Q: Which surface of the target does this binder cover, and with what? The target is Rpo8, a subunit of the archaeal RNA polymerase from Fervidicoccus fontis, and the binder is a helical minibinder of 78 residues.
Target sequence: MKWEYLEIVDTKPSIIPTITIITARNEKIELTFEVSEKFGISYKKGEKIFLEFSREKIKPSSSFAFCGKTTLFSIKEEKDNSKVYLFSSGGFIIRLVSRQELQGLNITEDYFFCIDKH
Starting binder sequence: QKLDFDKNNPSDLILAIFFGELEKIKEKYGLKTLKEALEKAKDSEEFKNIISGIDPKEISSEKDKELFEQIKKIFGLN

Predicted structure:
Amino acid sequence: MKWEYLEIVDTKPSIIPTITIITARNEKIELTFEVSEKFGISYKKGEKIFLEFSREKIKPSSSFAFCGKTTLFSIKEEKDNSKVYLFSSGGFIIRLVSRQELQGLNITEDYFFCIDKH
Amino acid sequence: QKLDFDKNNPSDLILAIFFGELEKIKEKYGLKTLKEALEKAKDSEEFKNIISGIDPKEISSEKDKELFEQIKKIFGLN
Repeated sequence: MKWEYLEIVDTKPSIIPTITIITARNEKIELTFEVSEKFGISYKKGEKIFLEFSREKIKPSSSFAFCGKTTLFSIKEEKDNSKVYLFSSGGFIIRLVSRQELQGLNITEDYFFCIDKH
Repeated sequence: QKLDFDKNNPSDLILAIFFGELEKIKEKYGLKTLKEALEKAKDSEEFKNIISGIDPKEISSEKDKELFEQIKKIFGLN
């Protein structure tokens, strides 16, 4: 599954040194993820990114793609009926808020992800 | 909607760390399932200490409660 043209709306430092928290959204989802400065890619407000999830390895879209493996550990519902999906990647949270329920996601399952700029 | 870093409750952060460490166990022993990884980790004081920081009252979703109860059972916790 893939979401495109997520506009970066917030970047802020984490409590963990060298880690930046990025929030991006489109009409369907809001994505929050954490990235190390050592990754060497700058994410700035107004830039557009895409997110891809798969049960199988993803071929990176560029040499600058942020890719990894993650485990879904939480599914919650917000008061507005949005669904919140929490994934752990190396102990960092990827938070995905969707206005509609996502199919094929199960708690304890591992997924491959890639995040890259358009 | 309030979607900043503060919106994750403390138990979500602890669970994220727990699964991050469990990922290392899966890789070390070539394991594919949650059950196998938990069995390898069940006697580790590090994993017990991580999971002991979870407040059951912070776990609101039924699926998340079921996962937490399964973890506690394997680690022999109440």

A: It covers a face built mostly from β-strands. The target offers greasy patches (I21, F73, L86, I93, and I107 in a loop), threonines (T71, T108), and charges: K69 and K76 are positive, D110 negative. Loop glycines G90 and G91 lie at one edge. The binder lays helix 1 across the middle, where F19 packs on T71 and F73, L15 on F73, and A16 on F73 and I93. D12 pairs with K76, and K26 with D110. Helix 4 adds D64, with L67 and K63 against I107. All of this, structures and binding effects alike, is computed; no experiment stands behind it.

Q: Start with the mutant D64Y/L67F, both in helix 4. What do the old residues do?

A: The binder's D64 forms a salt bridge with the target's K76 and hydrogen bonds to S74 and the backbone of I75; L67 packs on I107. The double mutant is predicted to bind more weakly, so the starting design remains the baseline. Y64 now packs on I107 and F67 on T108, while the neighbouring S61 loses its hydrogen bond to the I75 backbone. Tyrosine has no negative charge to offer K76, which may be the cost, though the two substitutions are not separated.

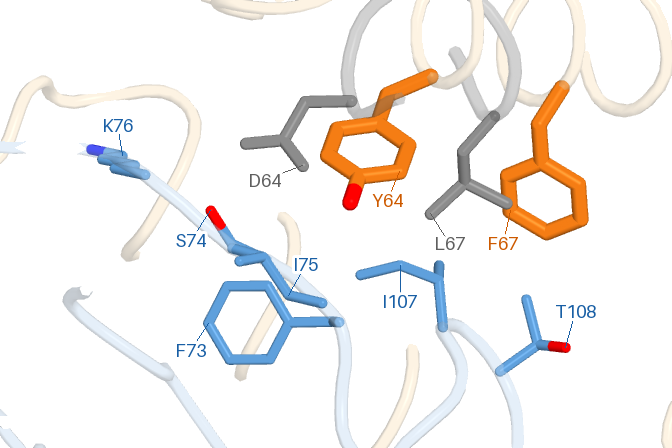
Binder substitutions D64Y and L67F beside target residues S74, K76, I107 and T108, with old side chains gray, new ones orange and the target's blue. Here and below, any dashes link polar atoms that lie close in one sampled model; the text counts only contacts that most of the models share.

Q: And L13D/K26R, both in helix 1?

A: L13 only grazes the target's I93, whereas K26 makes the salt bridge with D110. Predicted affinity falls sharply, and the baseline stays. The model does not place this mutant reliably, so there are no new contacts to read. Arginine keeps the positive charge that D110 calls for, so lost charge at 26 does not explain the result, and neither substitution can be singled out.

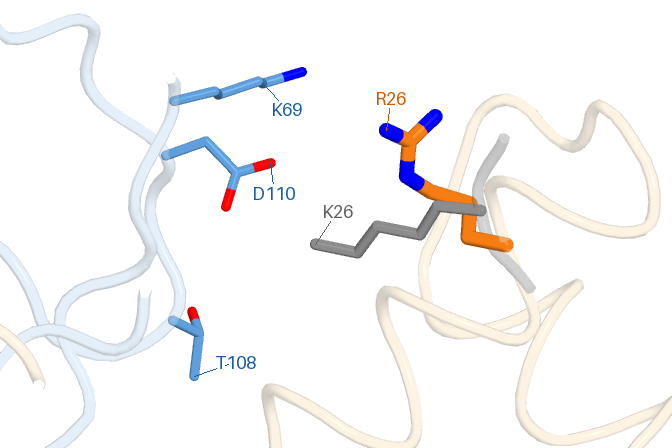
Binder substitution K26R laid onto the earlier design's pose, near target residues K69, T108 and D110.

Q: What about E23L, on its own in helix 1?

A: E23 sits lightly against the target's K69 and G90. The modelled interaction gets much weaker, and the baseline is kept. Again no dependable pose emerges. Leucine removes a negative charge close to a lysine, and that is the likeliest reason.

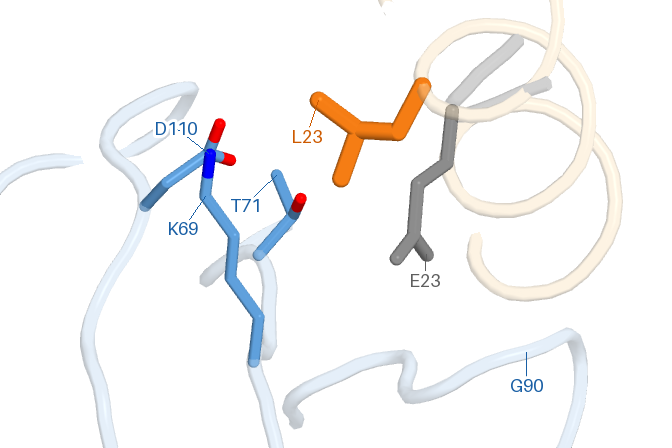
Binder substitution E23L laid onto the earlier design's pose, near target residues K69, T71, G90 and D110.

Q: Next comes L34E/D64S. What happens in helices 2 and 4?

A: L34, in helix 2, packs on the target's T108; D64 holds S74, I75 and K76 as before. This mutant is a far poorer predicted binder, so nothing is carried forward. Its pose is too uncertain to give contacts. Serine is polar but uncharged, so it cannot replace the salt bridge to K76; how much E34 contributes is unknown.

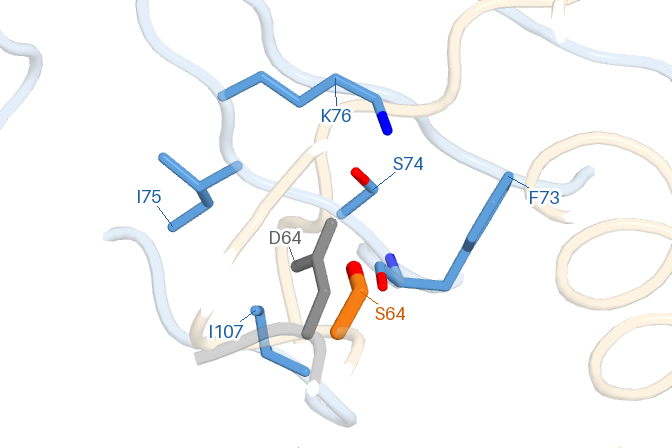
Binder substitution D64S laid onto the earlier design's pose, near target residues S74, I75, K76 and I107.

Q: Does F19M change much? It swaps one hydrophobic side chain for another in helix 1.

A: F19 packs on the target's T71 and F73. With methionine there, predicted affinity drops steeply, and the baseline stands. The model settles on no reliable arrangement. Since methionine is also hydrophobic, greasiness alone seems not to be enough; the aromatic ring probably matters.

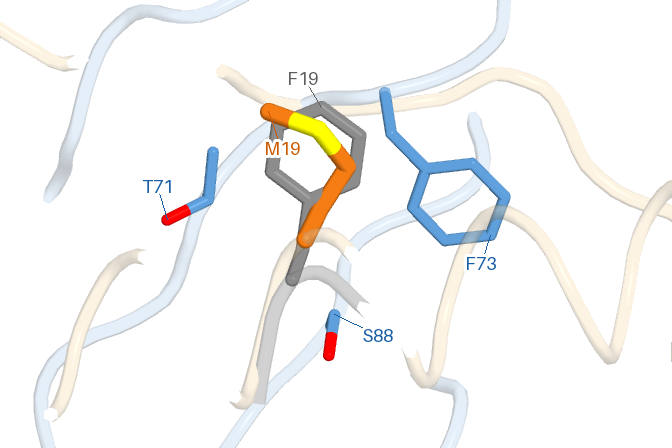
Binder substitution F19M laid onto the earlier design's pose, near target residues T71, F73 and S88.

Q: Then the triple mutant L13I/G20R/D64P?

A: L13 grazes I93, G20 lies lightly against the target's S88, G90 and G91, and D64 has its full set of polar contacts. The triple mutant is predicted to bind far more weakly, leaving the baseline unchanged. Its contacts cannot be read with any trust. Proline carries no acid to pair with K76, a plausible part of the loss, but the three substitutions arrive together.

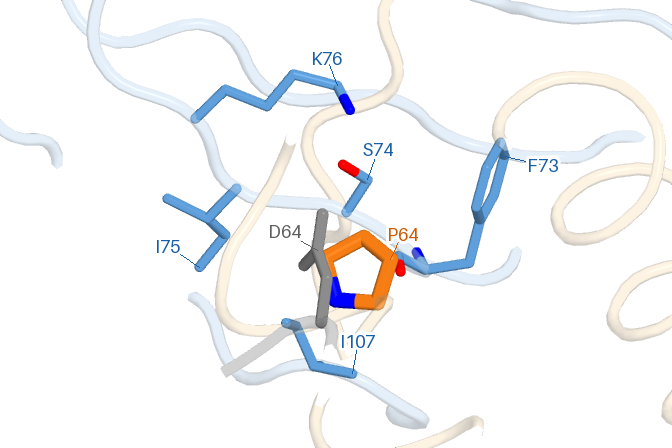
Binder substitution D64P laid onto the earlier design's pose, near target residues S74, I75, K76 and I107.

Q: How does A16F/K63I/D64T fare?

A: A16 packs on the target's F73 and I93, and its backbone hydrogen bonds to S88. K63 packs on I107, and D64 serves S74, I75 and K76. The modelled interaction weakens greatly, so the baseline holds. No trustworthy pose shows what replaces those contacts. Phenylalanine is much larger than alanine and may not fit against the strands, but the blame cannot be assigned to it alone.

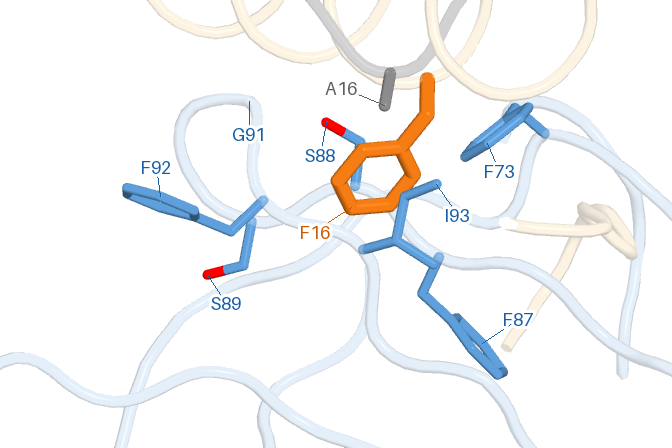
Binder substitution A16F laid onto the earlier design's pose, near target residues F73, S88, G91 and I93.

Q: Now N8D/L67N, one in the loop before helix 1 and one in helix 4?

A: N8 has only a slight touch on the target's R95, and L67 packs on I107. Predicted affinity decreases by a wide margin; the baseline is retained. D8 finds no lasting contact. N67 hydrogen bonds to S74, but D64 loses its own bond to S74, S61 its bond to the I75 backbone, and K63 its packing on I107. F19 does gain T108. Polar asparagine is a poor match for greasy I107, which may explain part of the loss.

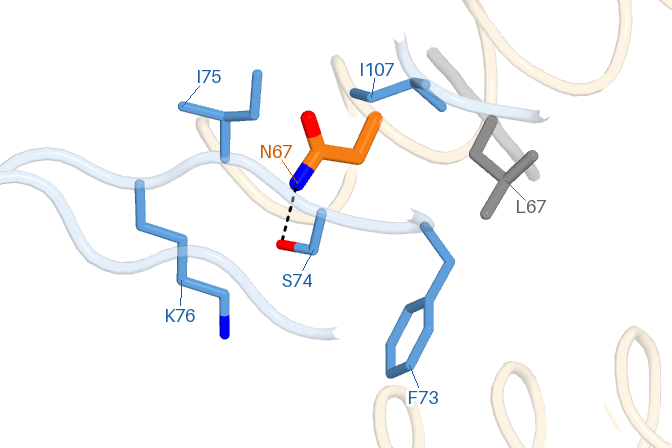
Binder substitution L67N in its new pose with the old binder laid over it, near target residues S74, I75, K76 and I107.

Q: Consider Q1I/D12W/K63L. What is at stake?

A: Q1 brushes the target's E78, D80, S82 and V97; D12 pairs with K76 and packs on L86; K63 packs on I107. The mutant is a much poorer predicted binder, and the baseline does not move. The new side chains have no reliably modelled contacts. Tryptophan cannot supply the negative charge that D12 gives K76, a likely contributor among three changes.

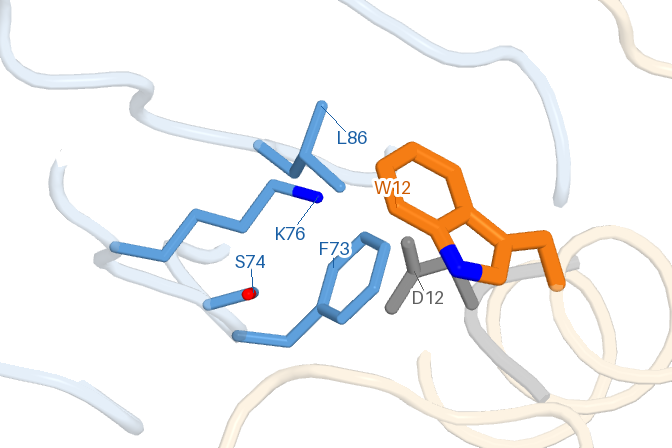
Binder substitution D12W near target residues F73, S74, K76 and L86.

Q: And A16L/K63M/D64Y?

A: The old residues are those already described: A16 on F73 and I93, K63 on I107, D64 on S74, I75 and K76. Predicted affinity falls a long way, with no change of baseline. The pose is again unreliable. Y64 would leave K76 without its acidic partner there, though the larger leucine at 16 could matter too.

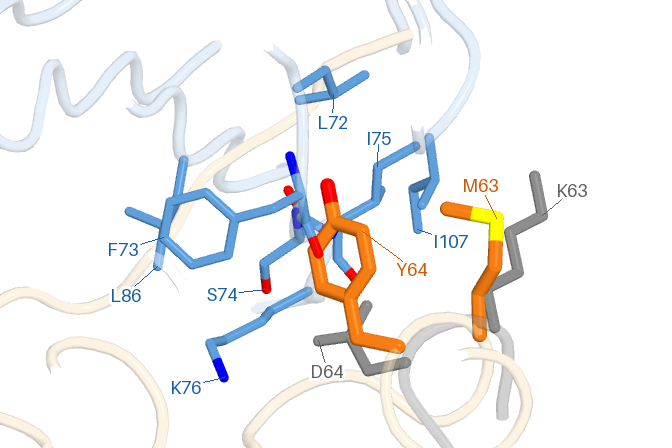
Binder substitutions K63M and D64Y laid onto the earlier design's pose, near target residues S74, K76, L86 and I107.

Q: What about L13E/I17K/L34K, which puts three charges in place of greasy residues?

A: L13 grazes I93, I17 grazes G91, and L34 packs on T108. This mutant is predicted to bind more tightly and becomes the baseline. K34 now forms a salt bridge with the target's D110 and a hydrogen bond to T71, while E23 pairs with K69. E13 and K17 still make only slight contact. Opposite charges meeting at D110 and K69 probably help, even though E23 also sits near D110 and K26 near K69, like beside like. The three substitutions are not tested apart.

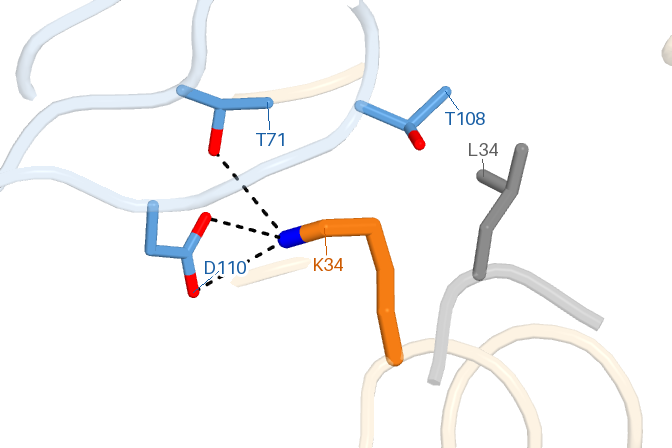
Binder substitution L34K near target residues T71, T108 and D110.

Q: On that baseline, what does G20Y do?

A: G20 lies lightly against the target's S88, G90 and G91. Predicted affinity rises, and G20Y is carried forward. Y20 packs on G90 and G91; elsewhere E13 now packs on I93 and K34 on T71. A glycine has no side chain to cover the loop, and the tyrosine ring likely supplies that surface. As the only substitution, it earns the credit.

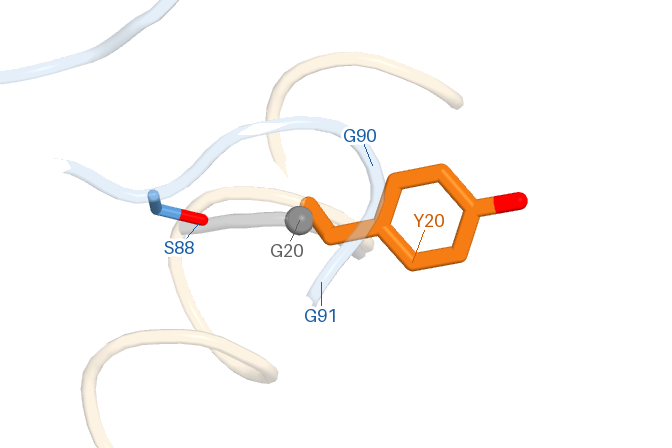
Binder substitution G20Y near target residues S88, G90 and G91.

Q: Next is N8W/K63I. What do these two residues touch in the current baseline?

A: N8 packs on the target's I93, and K63 on I75. The modelled interaction gets stronger, so the double mutant is the new baseline. W8 spreads over T32, E34, I93 and R95, and I63 packs on both I75 and I107. Nearby, K7 gains a salt bridge with E30 and a hydrogen bond from its backbone to R95, despite the like charge there. The larger hydrophobic surface probably helps, but the shares of W8 and I63 are unknown.

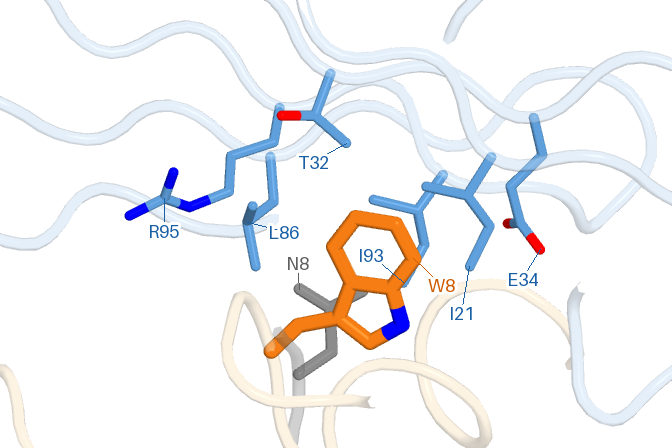
Binder substitution N8W near target residues T32, E34, I93 and R95.

Q: Does L3V, in the loop near the start of the chain, matter?

A: L3 has no lasting contact with the target. Predicted affinity is essentially unchanged, so L3 stays in the baseline. V3 does pack on I15, but K34 loses its hydrogen bond to the backbone of T108. One small gain and one small loss may cancel.

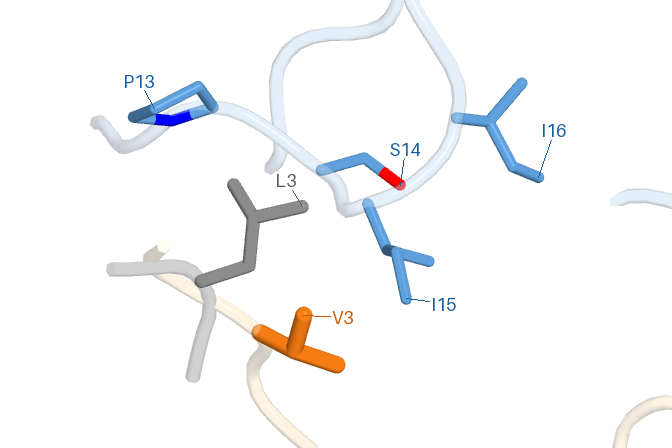
Binder substitution L3V near target residues S14, I15 and I16.

Q: And D64Y alone?

A: D64 still has its salt bridge to K76 and its hydrogen bonds to S74 and the I75 backbone. The single mutant is predicted to bind far more weakly, and the baseline keeps D64. Y64 has no steady contact with the target. S61 loses both its bond to the I75 backbone and its packing on K76, and the binder's F75 replaces F19 at T108. With nothing else altered, the loss traces to this position, most likely to the missing negative charge.

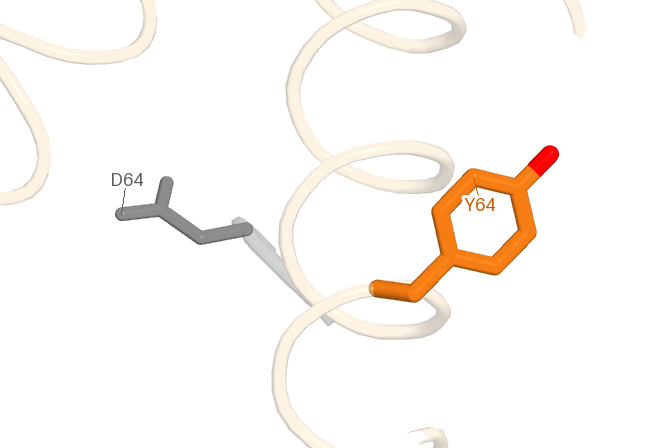
Binder substitution D64Y in its new pose with the old binder laid over it, no target residue being close enough to draw.

Q: Finally, K26R/S60D/D64S?

A: K26 sits near the target's K69, like charge by like; S60, in a loop, just reaches K76; D64 is as before. Predicted affinity decreases severely, so the baseline is unchanged. R26 stays near K69. D60 makes a new salt bridge with K76, and K34 packs on T108, but S64 keeps only the bond to S74. An acid at 60 apparently does not make up for losing the one at 64, though R26 may also play a part.

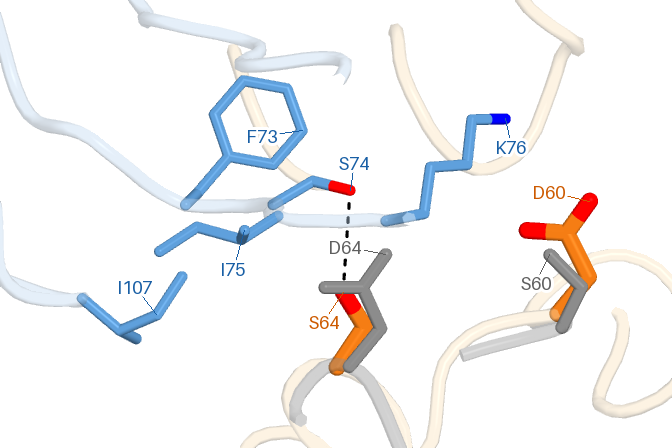
Binder substitutions S60D and D64S near target residues S74, I75, K76 and I107.

Q: Which design comes out best overall?

A: The N8W/K63I mutant, which also carries L13E, I17K, L34K and G20Y. It is a far better predicted binder than the starting design, and its interface is modelled with confidence.
Best binder sequence: QKLDFDKWNPSDEILAKFFYELEKIKEKYGLKTKKEALEKAKDSEEFKNIISGIDPKEISSEIDKELFEQIKKIFGLN

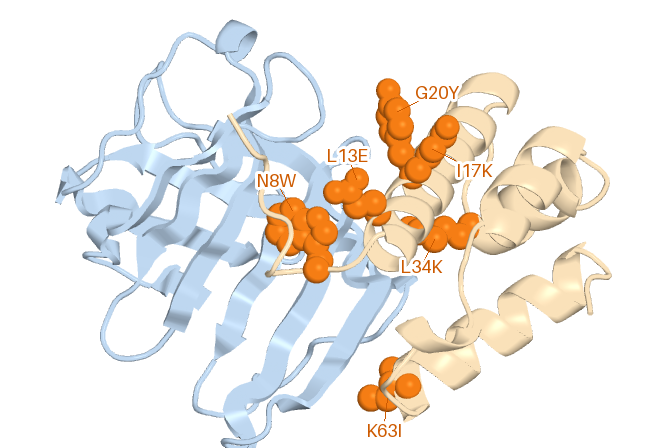
The whole final complex, target pale blue and binder pale orange, with the side chains that differ from the start shown as orange spheres.

Q: So what does this target want from a binder?

A: The predictions favor an acid at 64 above all, facing K76, S74 and I75: tyrosine alone there is costly, and serine, threonine and proline appear only in mutants that lose. D12, also facing K76, looks worth keeping, on thinner evidence. At 23 they favor glutamate near K69, and at 19 phenylalanine against T71 and F73, since leucine and methionine respectively fail as single substitutions. Tyrosine at 20 suits the G90 and G91 loop.

Other lessons are less certain because substitutions came together. Lysine at 34 appears to suit D110, tryptophan at 8 the patch around I93 and R95, and isoleucine at 63 the greasy I75 and I107, though that isoleucine also appears in a losing mutant. Small alanine at 16 and leucine at 67 are safest left alone, as each replacement tried belongs to a mutant predicted to be weaker. Position 3 tolerates valine. What to avoid, then, is stripping the acids that face K76 and K69, or trading the ring at 19 for a flexible chain.